# Fitting a minibinder to a strand edge of pyridoxal kinase

This site on pyridoxal kinase from flowering plants (Mesangiospermae) poses a mixed chemical problem. Its strands present backbone groups that need hydrogen-bond partners, alongside nonpolar side chains bordered by polar and charged ones. A binder must cover the greasy surface while compensating any polar group it strips of water.

Target sequence: MVVITSVHIEDNLLLIGSHQKEKGQPPEQFRIVIPKIPAYFTGTGDLTTALLLGWSNKYPDNLDRASELAVSSLQALLYRTVNDYKTVGFDPQSSSLEIRLIQSRDDICNPQVNYKAEKYN

Starting binder sequence: SNYPIEVIVFLPPDATVEEVEDTMAQARSMFSYLRKRADDPAEVQRHADEQDRLFEAEIAARQ

Predicted structure:
């Protein structure tokens, strides 16, 4: 299984994945388009990898579903983080934000899936 | 940095050298698709806009 994350295309991020389910068969390939959040974060790369690992272990035969969940968990966390900083009066573009991981536990575990995978091969 | 590009490869512990090479070939071919999308950012934006439209319609239908 291969996932290429966070390819910057103007105001969007593109994720693509490839999963060869059977030897000798062509891989299933998909994309997810994600809006950029206008903020700077620390730790998003490590978190993205951890979310993909966790969800792909839960859905080992459905990398597309695991990727949808991983992206939705990440985006929910990042929006929560931006909103928490704005609530206390910080400009989210003025410095790197510390992700609100503990506070986002429920969104991470039970995300609303707003970003859908689409096959492209 | 913020949103680094990552190439993440998941391989079983019993993967053969050929299976590893095939997986890397998949990763290499996926960059051709990425280049095509980077050269057409308007297509990516139209997809994002349609996704938002479908989401808003689903929320409205629940009310």
């Amino acid at each position: 299984m291969v996932v290429i994350t966070s390819v910057h295309i103007e105001d969007n991020l593109l994720l693509i994945g490839s999963h060869q389910k059977e030897k000798g068969q062509p891989p299933e390939q998909f994309r997810i388009v994600i809006p950029k959040i206008p903020a700077y974060f620390t730790g998003t790369g490590d978190l993205t990898t951890a979310l993909l690992l966790g969800w792909s272990n839960k859905y080992p035969d459905n990398l597309d579903r695991a990727s949808e969940l991983a992206v939705s968990s990440l985006q929910a966390l990042l929006y929560r983080t931006v909103n928490d900083y704005k609530t206390v009066g910080f400009d989210p573009q003025s410095s790197s934000l510390e992700i609100r991981l503990i506070q986002s536990r429920d969104d991470i575990c039970n995300p609303q899936v707003n970003y859908k995978a689409e096959k492209y091969n | 940095s913020n949103y680094p590009i990552e190439v993440i490869v998941f391989l079983p512990p019993d993967a053969t050298v050929e299976e590893v090479e095939d997986t890397m070939a998949q990763a290499r071919s996926m960059f051709s698709y990425l280049r095509k999308r980077a050269d057409d950012p308007a297509e990516v934006q139209r997809h994002a806009d349609e996704q938002d439209r479908l989401f808003e319609a689903e929320i409205a239908a629940r009310q």

The 63-residue binder pairs its strand, residues 6 to 9, with the target strand carrying V3 and T5. Its first helix covers target V2, I4 and I16, and its second runs past target N12 and V33. Nothing here is measured: all structures and changes in binding are computed predictions.

Each candidate carries mutations in the binder and is compared with the baseline, the best design so far.

## Candidate 1: Y3K, I5L and Y33K

With Y3K, I5L and Y33K, predicted affinity falls sharply. In the baseline, binder Y3 rests against target H8, L13 and L78, while I5 touches target V7. Y33 lies against target I16 and Y120 and hydrogen-bonds to target R31. The mutant has no reliable pose. Losing two aromatic rings and placing a lysine near an arginine are plausible costs, but their effects cannot be separated.

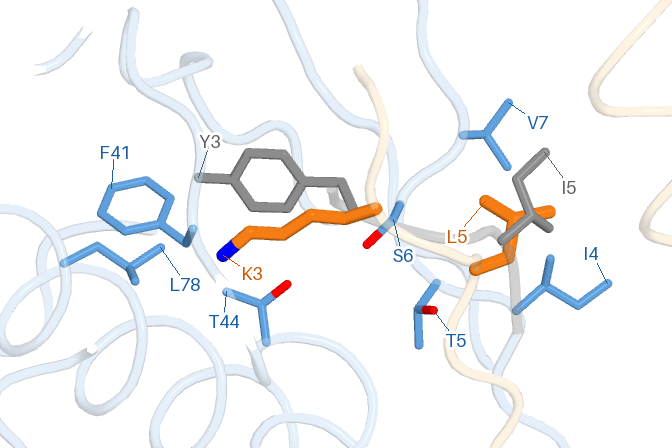
Y3K and I5L laid onto the earlier pose near target V7, F41 and L78, with old side chains gray, new ones orange and target residues blue. These views use one predicted model apiece and draw its polar contacts as dashes; a bond that most other predictions lack is treated as absent in the text.

## Candidate 2: M30W and H47D

M30W with H47D produces a large decrease in predicted affinity. Binder M30 nestles among target V2, I4, I16, G17 and S18, and H47 hydrogen-bonds to target E118. The new arrangement is uncertain, but tryptophan may be too bulky, and aspartate could repel the glutamate.

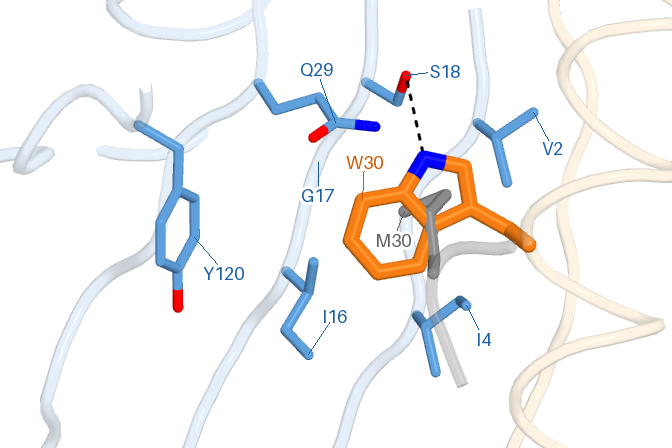
M30W among target V2, I4, I16 and S18.

## Candidate 3: F10L, A38E and Q45E

Combining F10L, A38E and Q45E lowers predicted affinity. Originally, binder F10 covers target M1, L52 and L53, A38 grazes target I9, and Q45 hydrogen-bonds to target N12. Reduced nonpolar coverage or added negative charge could be responsible, though there is no dependable structure to consult.

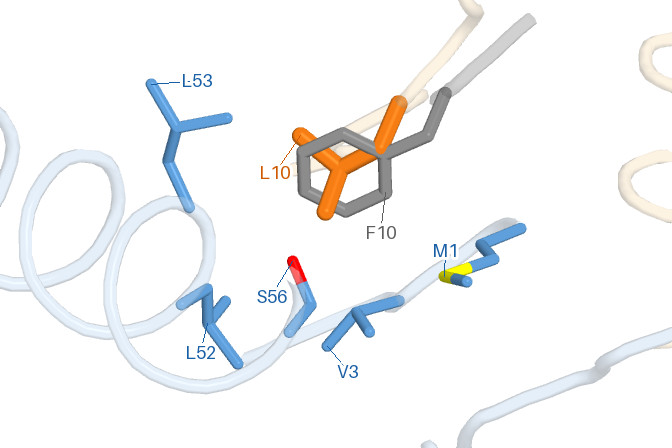
F10L beside target M1, L52 and L53.

## Candidate 4: S29L and L34W

After S29L and L34W, predicted affinity drops steeply. Binder S29 only brushes target Q29, whereas L34 fits against target I4, V7 and I16. The candidate cannot be placed with confidence. Crowding by tryptophan is a reasonable guess, although S29L may contribute.

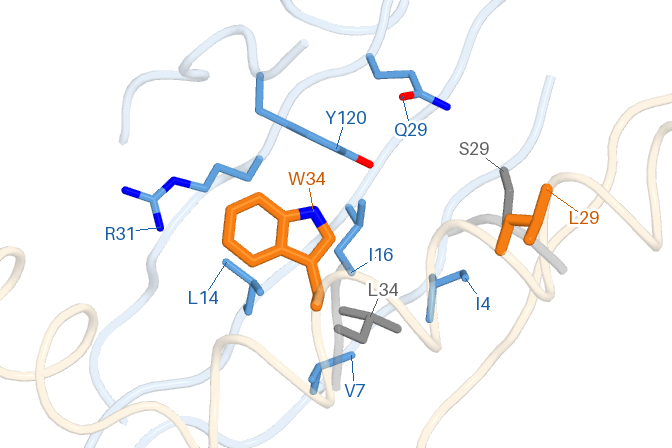
L34W and S29L with target I4, V7, I16 and Q29.

## Candidate 5: Q45K

Q45K alone decreases predicted affinity. Glutamine's amide, which hydrogen-bonds to target N12, can both donate and accept, while lysine is charged and can only donate. That difference may matter here, but the lysine's contacts remain unresolved.

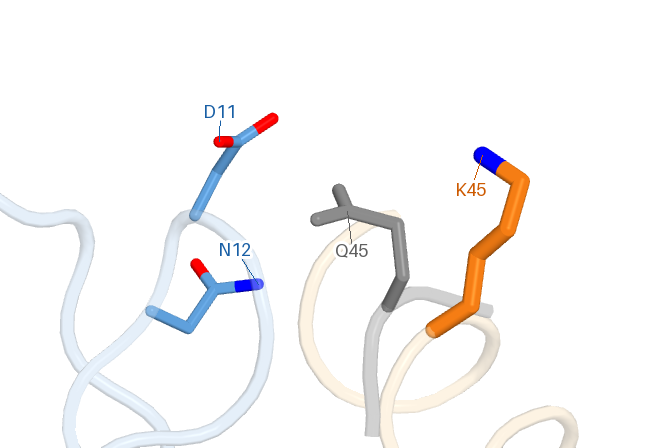
Q45K near target D11 and N12.

## Candidate 6: Y3S, V7G and A27F

Y3S, V7G and A27F send predicted affinity far below the baseline. They remove the ring lying against target L13 and L78, delete the side chain touching target I4, and enlarge an alanine that meets target V2. No trustworthy pose emerges, so lost packing, a floppier strand and crowding all remain possible causes.

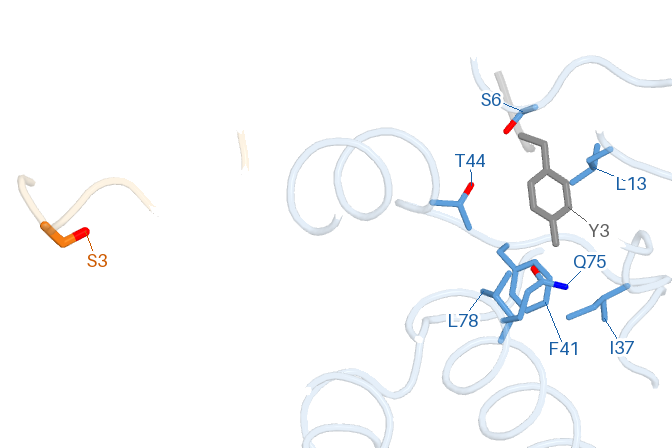
Y3S laid onto the earlier pose near target L13, I37 and L78.

## Candidate 7: E6Q, R35K and A60E

With E6Q, R35K and A60E, predicted affinity rises. Binder Q6 keeps the backbone pairing with target T5 and the hydrogen bond to target T49, and adds bonds to target T5 and the backbone of target G45. Unlike a carboxylate, an amide can donate to a backbone carbonyl, and it is cheaper to bury. Positions 35 and 60 make no lasting contact before or after, so E6Q is the likeliest contributor, though it is not isolated. All three mutations enter the baseline.

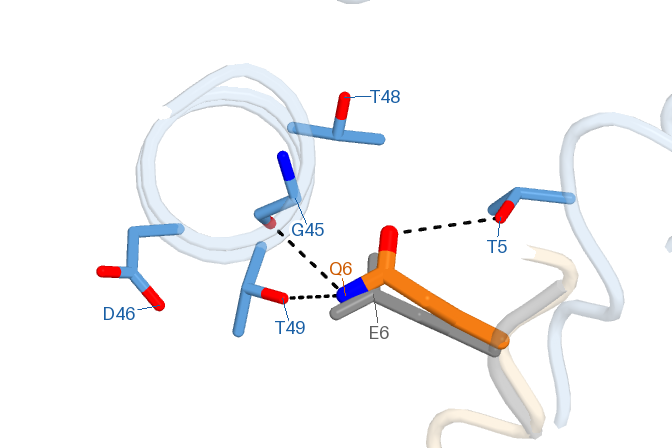
E6Q among target T5, G45 and T49.

## Candidate 8: S1G, Q26M and A38F

S1G, Q26M and A38F together cause a large fall in predicted affinity. Binder Q26 hydrogen-bonds to target S18 and leans on target P27, while S1 and A38 scarcely reach the target. Methionine would give up the amide's bond, but with three changes and an uncertain pose, the cause stays open.

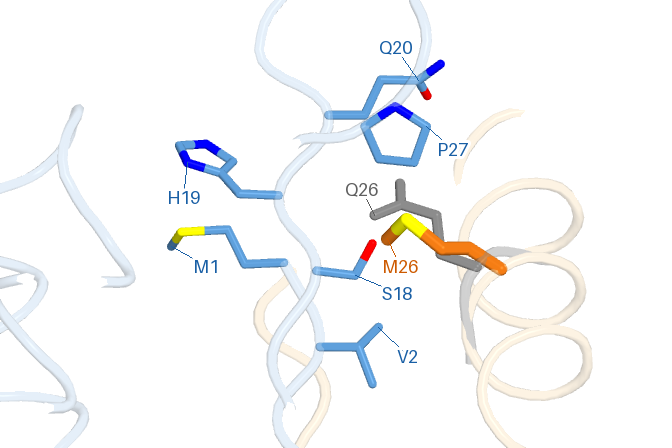
Q26M near target S18, Q20 and P27.

## Candidate 9: S1W, N2S and T23W

For S1W, N2S and T23W, predicted affinity decreases. Binder W1 finds no stable partner, S2 preserves the hydrogen bond to target F41's backbone and adds one to target T44, and W23 turns a glancing contact with target V2 into packing. Elsewhere, some contacts form while I5 leaves target V7. These shifts do not clearly explain the decrease.

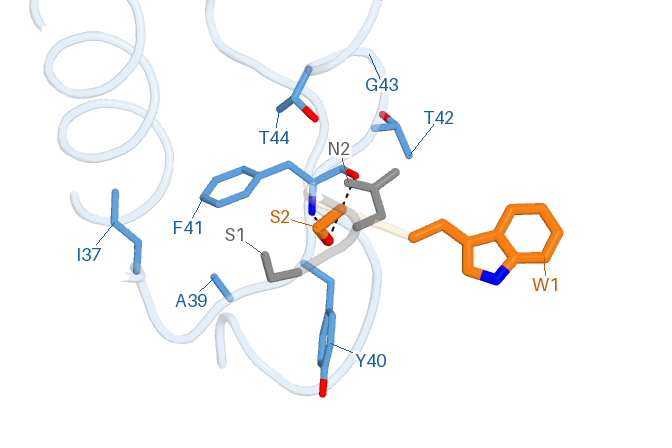
N2S and S1W beside target Y40, F41 and T44.

## Candidate 10: Q26M

On its own, Q26M reduces predicted affinity sharply, so it could account for candidate 8's result. The mutant has no convincing placement. Because methionine is roughly glutamine's size, the likely loss is the amide and its hydrogen bond to target S18.

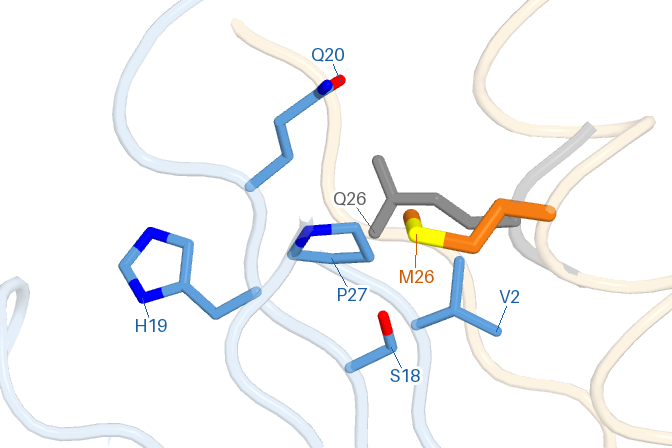
Q26M with target V2, S18 and P27.

## Candidate 11: M30L

M30L makes predicted affinity fall. Leucine retains methionine's neighbours, including target V2, I4 and I16, and also reaches target Q29. Despite gains nearby, binder I5 and R37 lose their packing against target V7 and L14, respectively, and H47 loses its hydrogen bond to target E118. The branched side chain may seat the binder differently from flexible methionine.

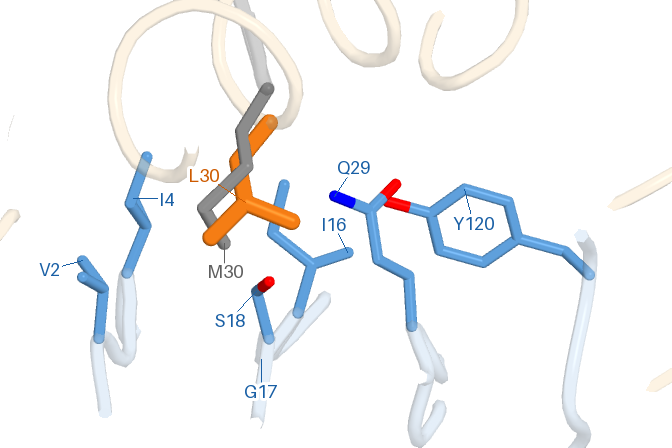
M30L among target V2, I4, I16 and Q29.

## Candidate 12: I5T, M30V and Y33W

Under I5T, M30V and Y33W, predicted affinity decreases greatly. All three alter packing residues: binder I5 meets target V7, and M30 and Y33 share target I16. With no reliable pose, we can only suggest that threonine is too polar, valine too short, or tryptophan unable to replace tyrosine's bond to target R31.

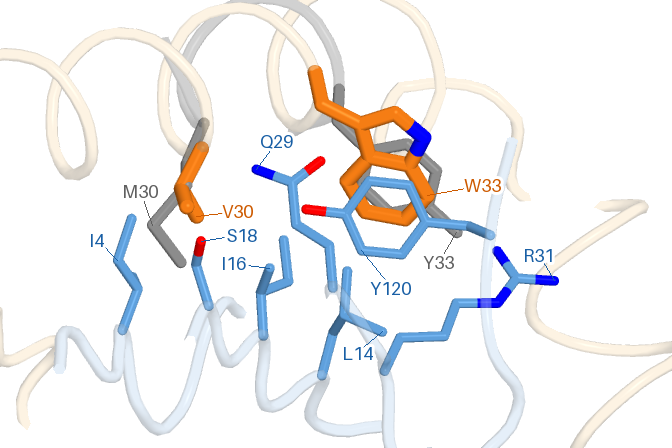
M30V and Y33W near target I4, I16, R31 and Y120.

## Candidate 13: V9W and Q51R

V9W with Q51R increases predicted affinity, and both are carried forward. Binder W9 touches target V2, as valine does. R51 keeps the bond to target V33's backbone and the contact with target Y115, but loses the bond to target K116. Elsewhere, Q26 gains packing against target S18 and S29 bonds to target Q29, while other contacts disappear. Neither mutation can take sole credit, and the contacts offer no clear cause.

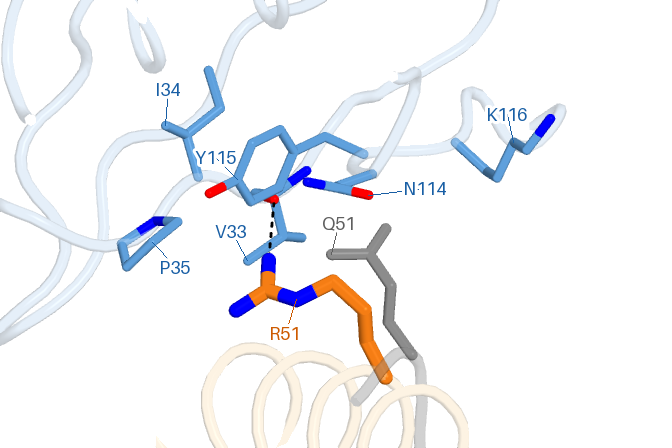
Q51R beside target V33, Y115 and K116.

## Candidate 14: H47Q

With H47Q, predicted affinity falls. Histidine's hydrogen bond to target E118 gives way to glutamine's bonds with target R31 and K116, and binder R46 gains a salt bridge to target E118. Meanwhile, binder V44 and Q45 lose contact with target N12. That loss may outweigh the new bonds.

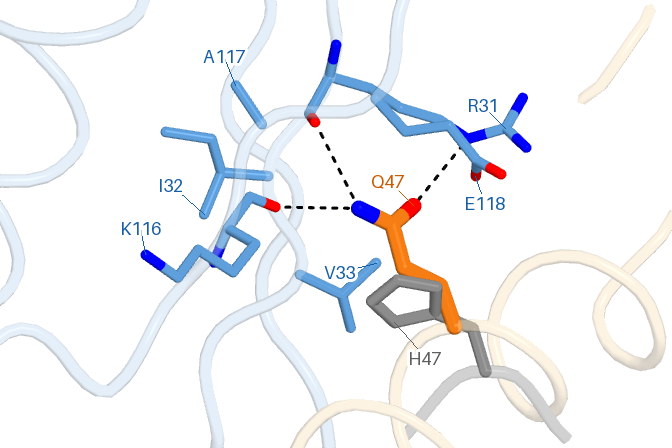
H47Q among target R31, V33, K116 and E118.

## Candidate 15: E58M

E58M brings a large rise in predicted affinity and joins the baseline. Neither side chain makes sustained contact with the target. Elsewhere, binder Y3 and Q26 gain bonds to the backbones of target I37 and Q20, respectively, and I5 regains target V7, while N2, W9 and S29 lose contacts. An indirect effect through helix stability or charge is possible, but local contacts cannot explain the gain.

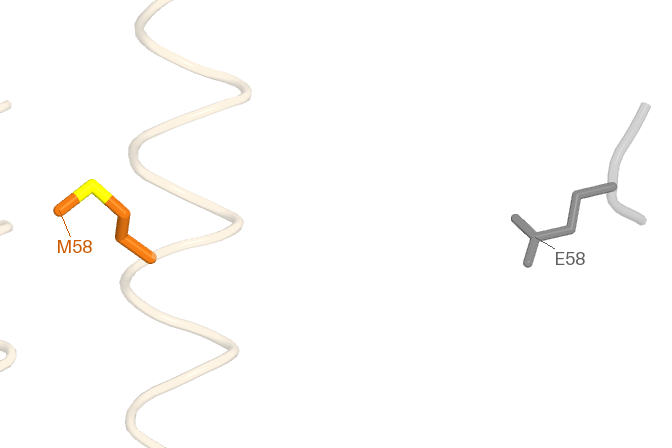
E58M with the old binder laid onto the new pose and no target residue close enough to draw.

## Candidate 16: Q6E and L34F

Pairing Q6E with L34F decreases predicted affinity. Binder E6 keeps its backbone pairing but loses the hydrogen bonds to target G45 and T49. F34 retains leucine's partners and adds target L14. The result agrees with a preference for glutamine at position 6, although the larger ring could also be costly.

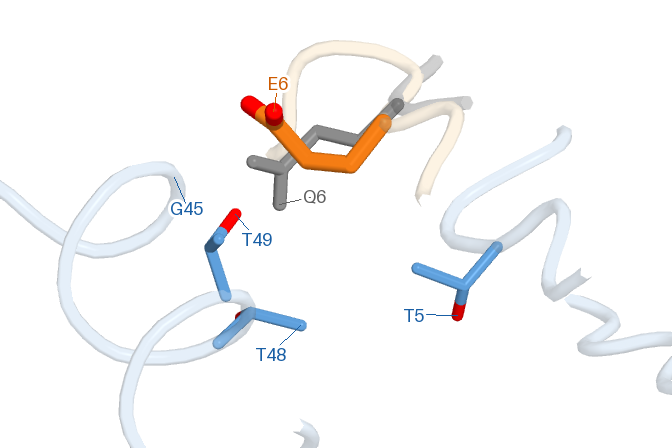
Q6E near target T5, G45 and T49.

## The final design: E6Q, V9W, R35K, Q51R, E58M and A60E

Candidate 15 is the best overall, with a confidently modelled interface and predicted affinity far above that of the start.

Final sequence: SNYPIQVIWFLPPDATVEEVEDTMAQARSMFSYLKKRADDPAEVQRHADERDRLFEAMIEARQ

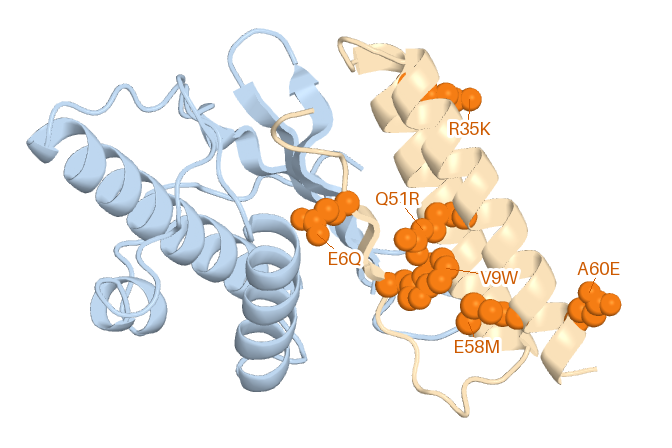
The final complex, with the target pale blue, the binder pale orange and side chains that differ from the start as orange spheres.

## What this target wants from a binder

The predictions favor backbone pairing from binder Q6, I8 and F10 to target T5, V3 and M1. Beside it, binder V7, M30, F31 and L34 cover the nonpolar patch around target I4. Flexible methionine is preferred to leucine at position 30. Binder Y3, F10 and Y33 supply aromatic packing, although they are only ever mutated alongside other positions.

At the polar borders, the predictions favor neutral amides: clearly at binder Q26, facing target S18, and probably at Q6. Single mutations also support keeping Q45 and H47, though neither is among the final model's main contacts. Away from the interface, methionine is favored over glutamate at position 58 for unclear reasons.

The predictions argue against replacing the amide at 26 with a nonpolar group and, more tentatively, against removing the aromatic rings or adding bulk at 27, 30 and 34.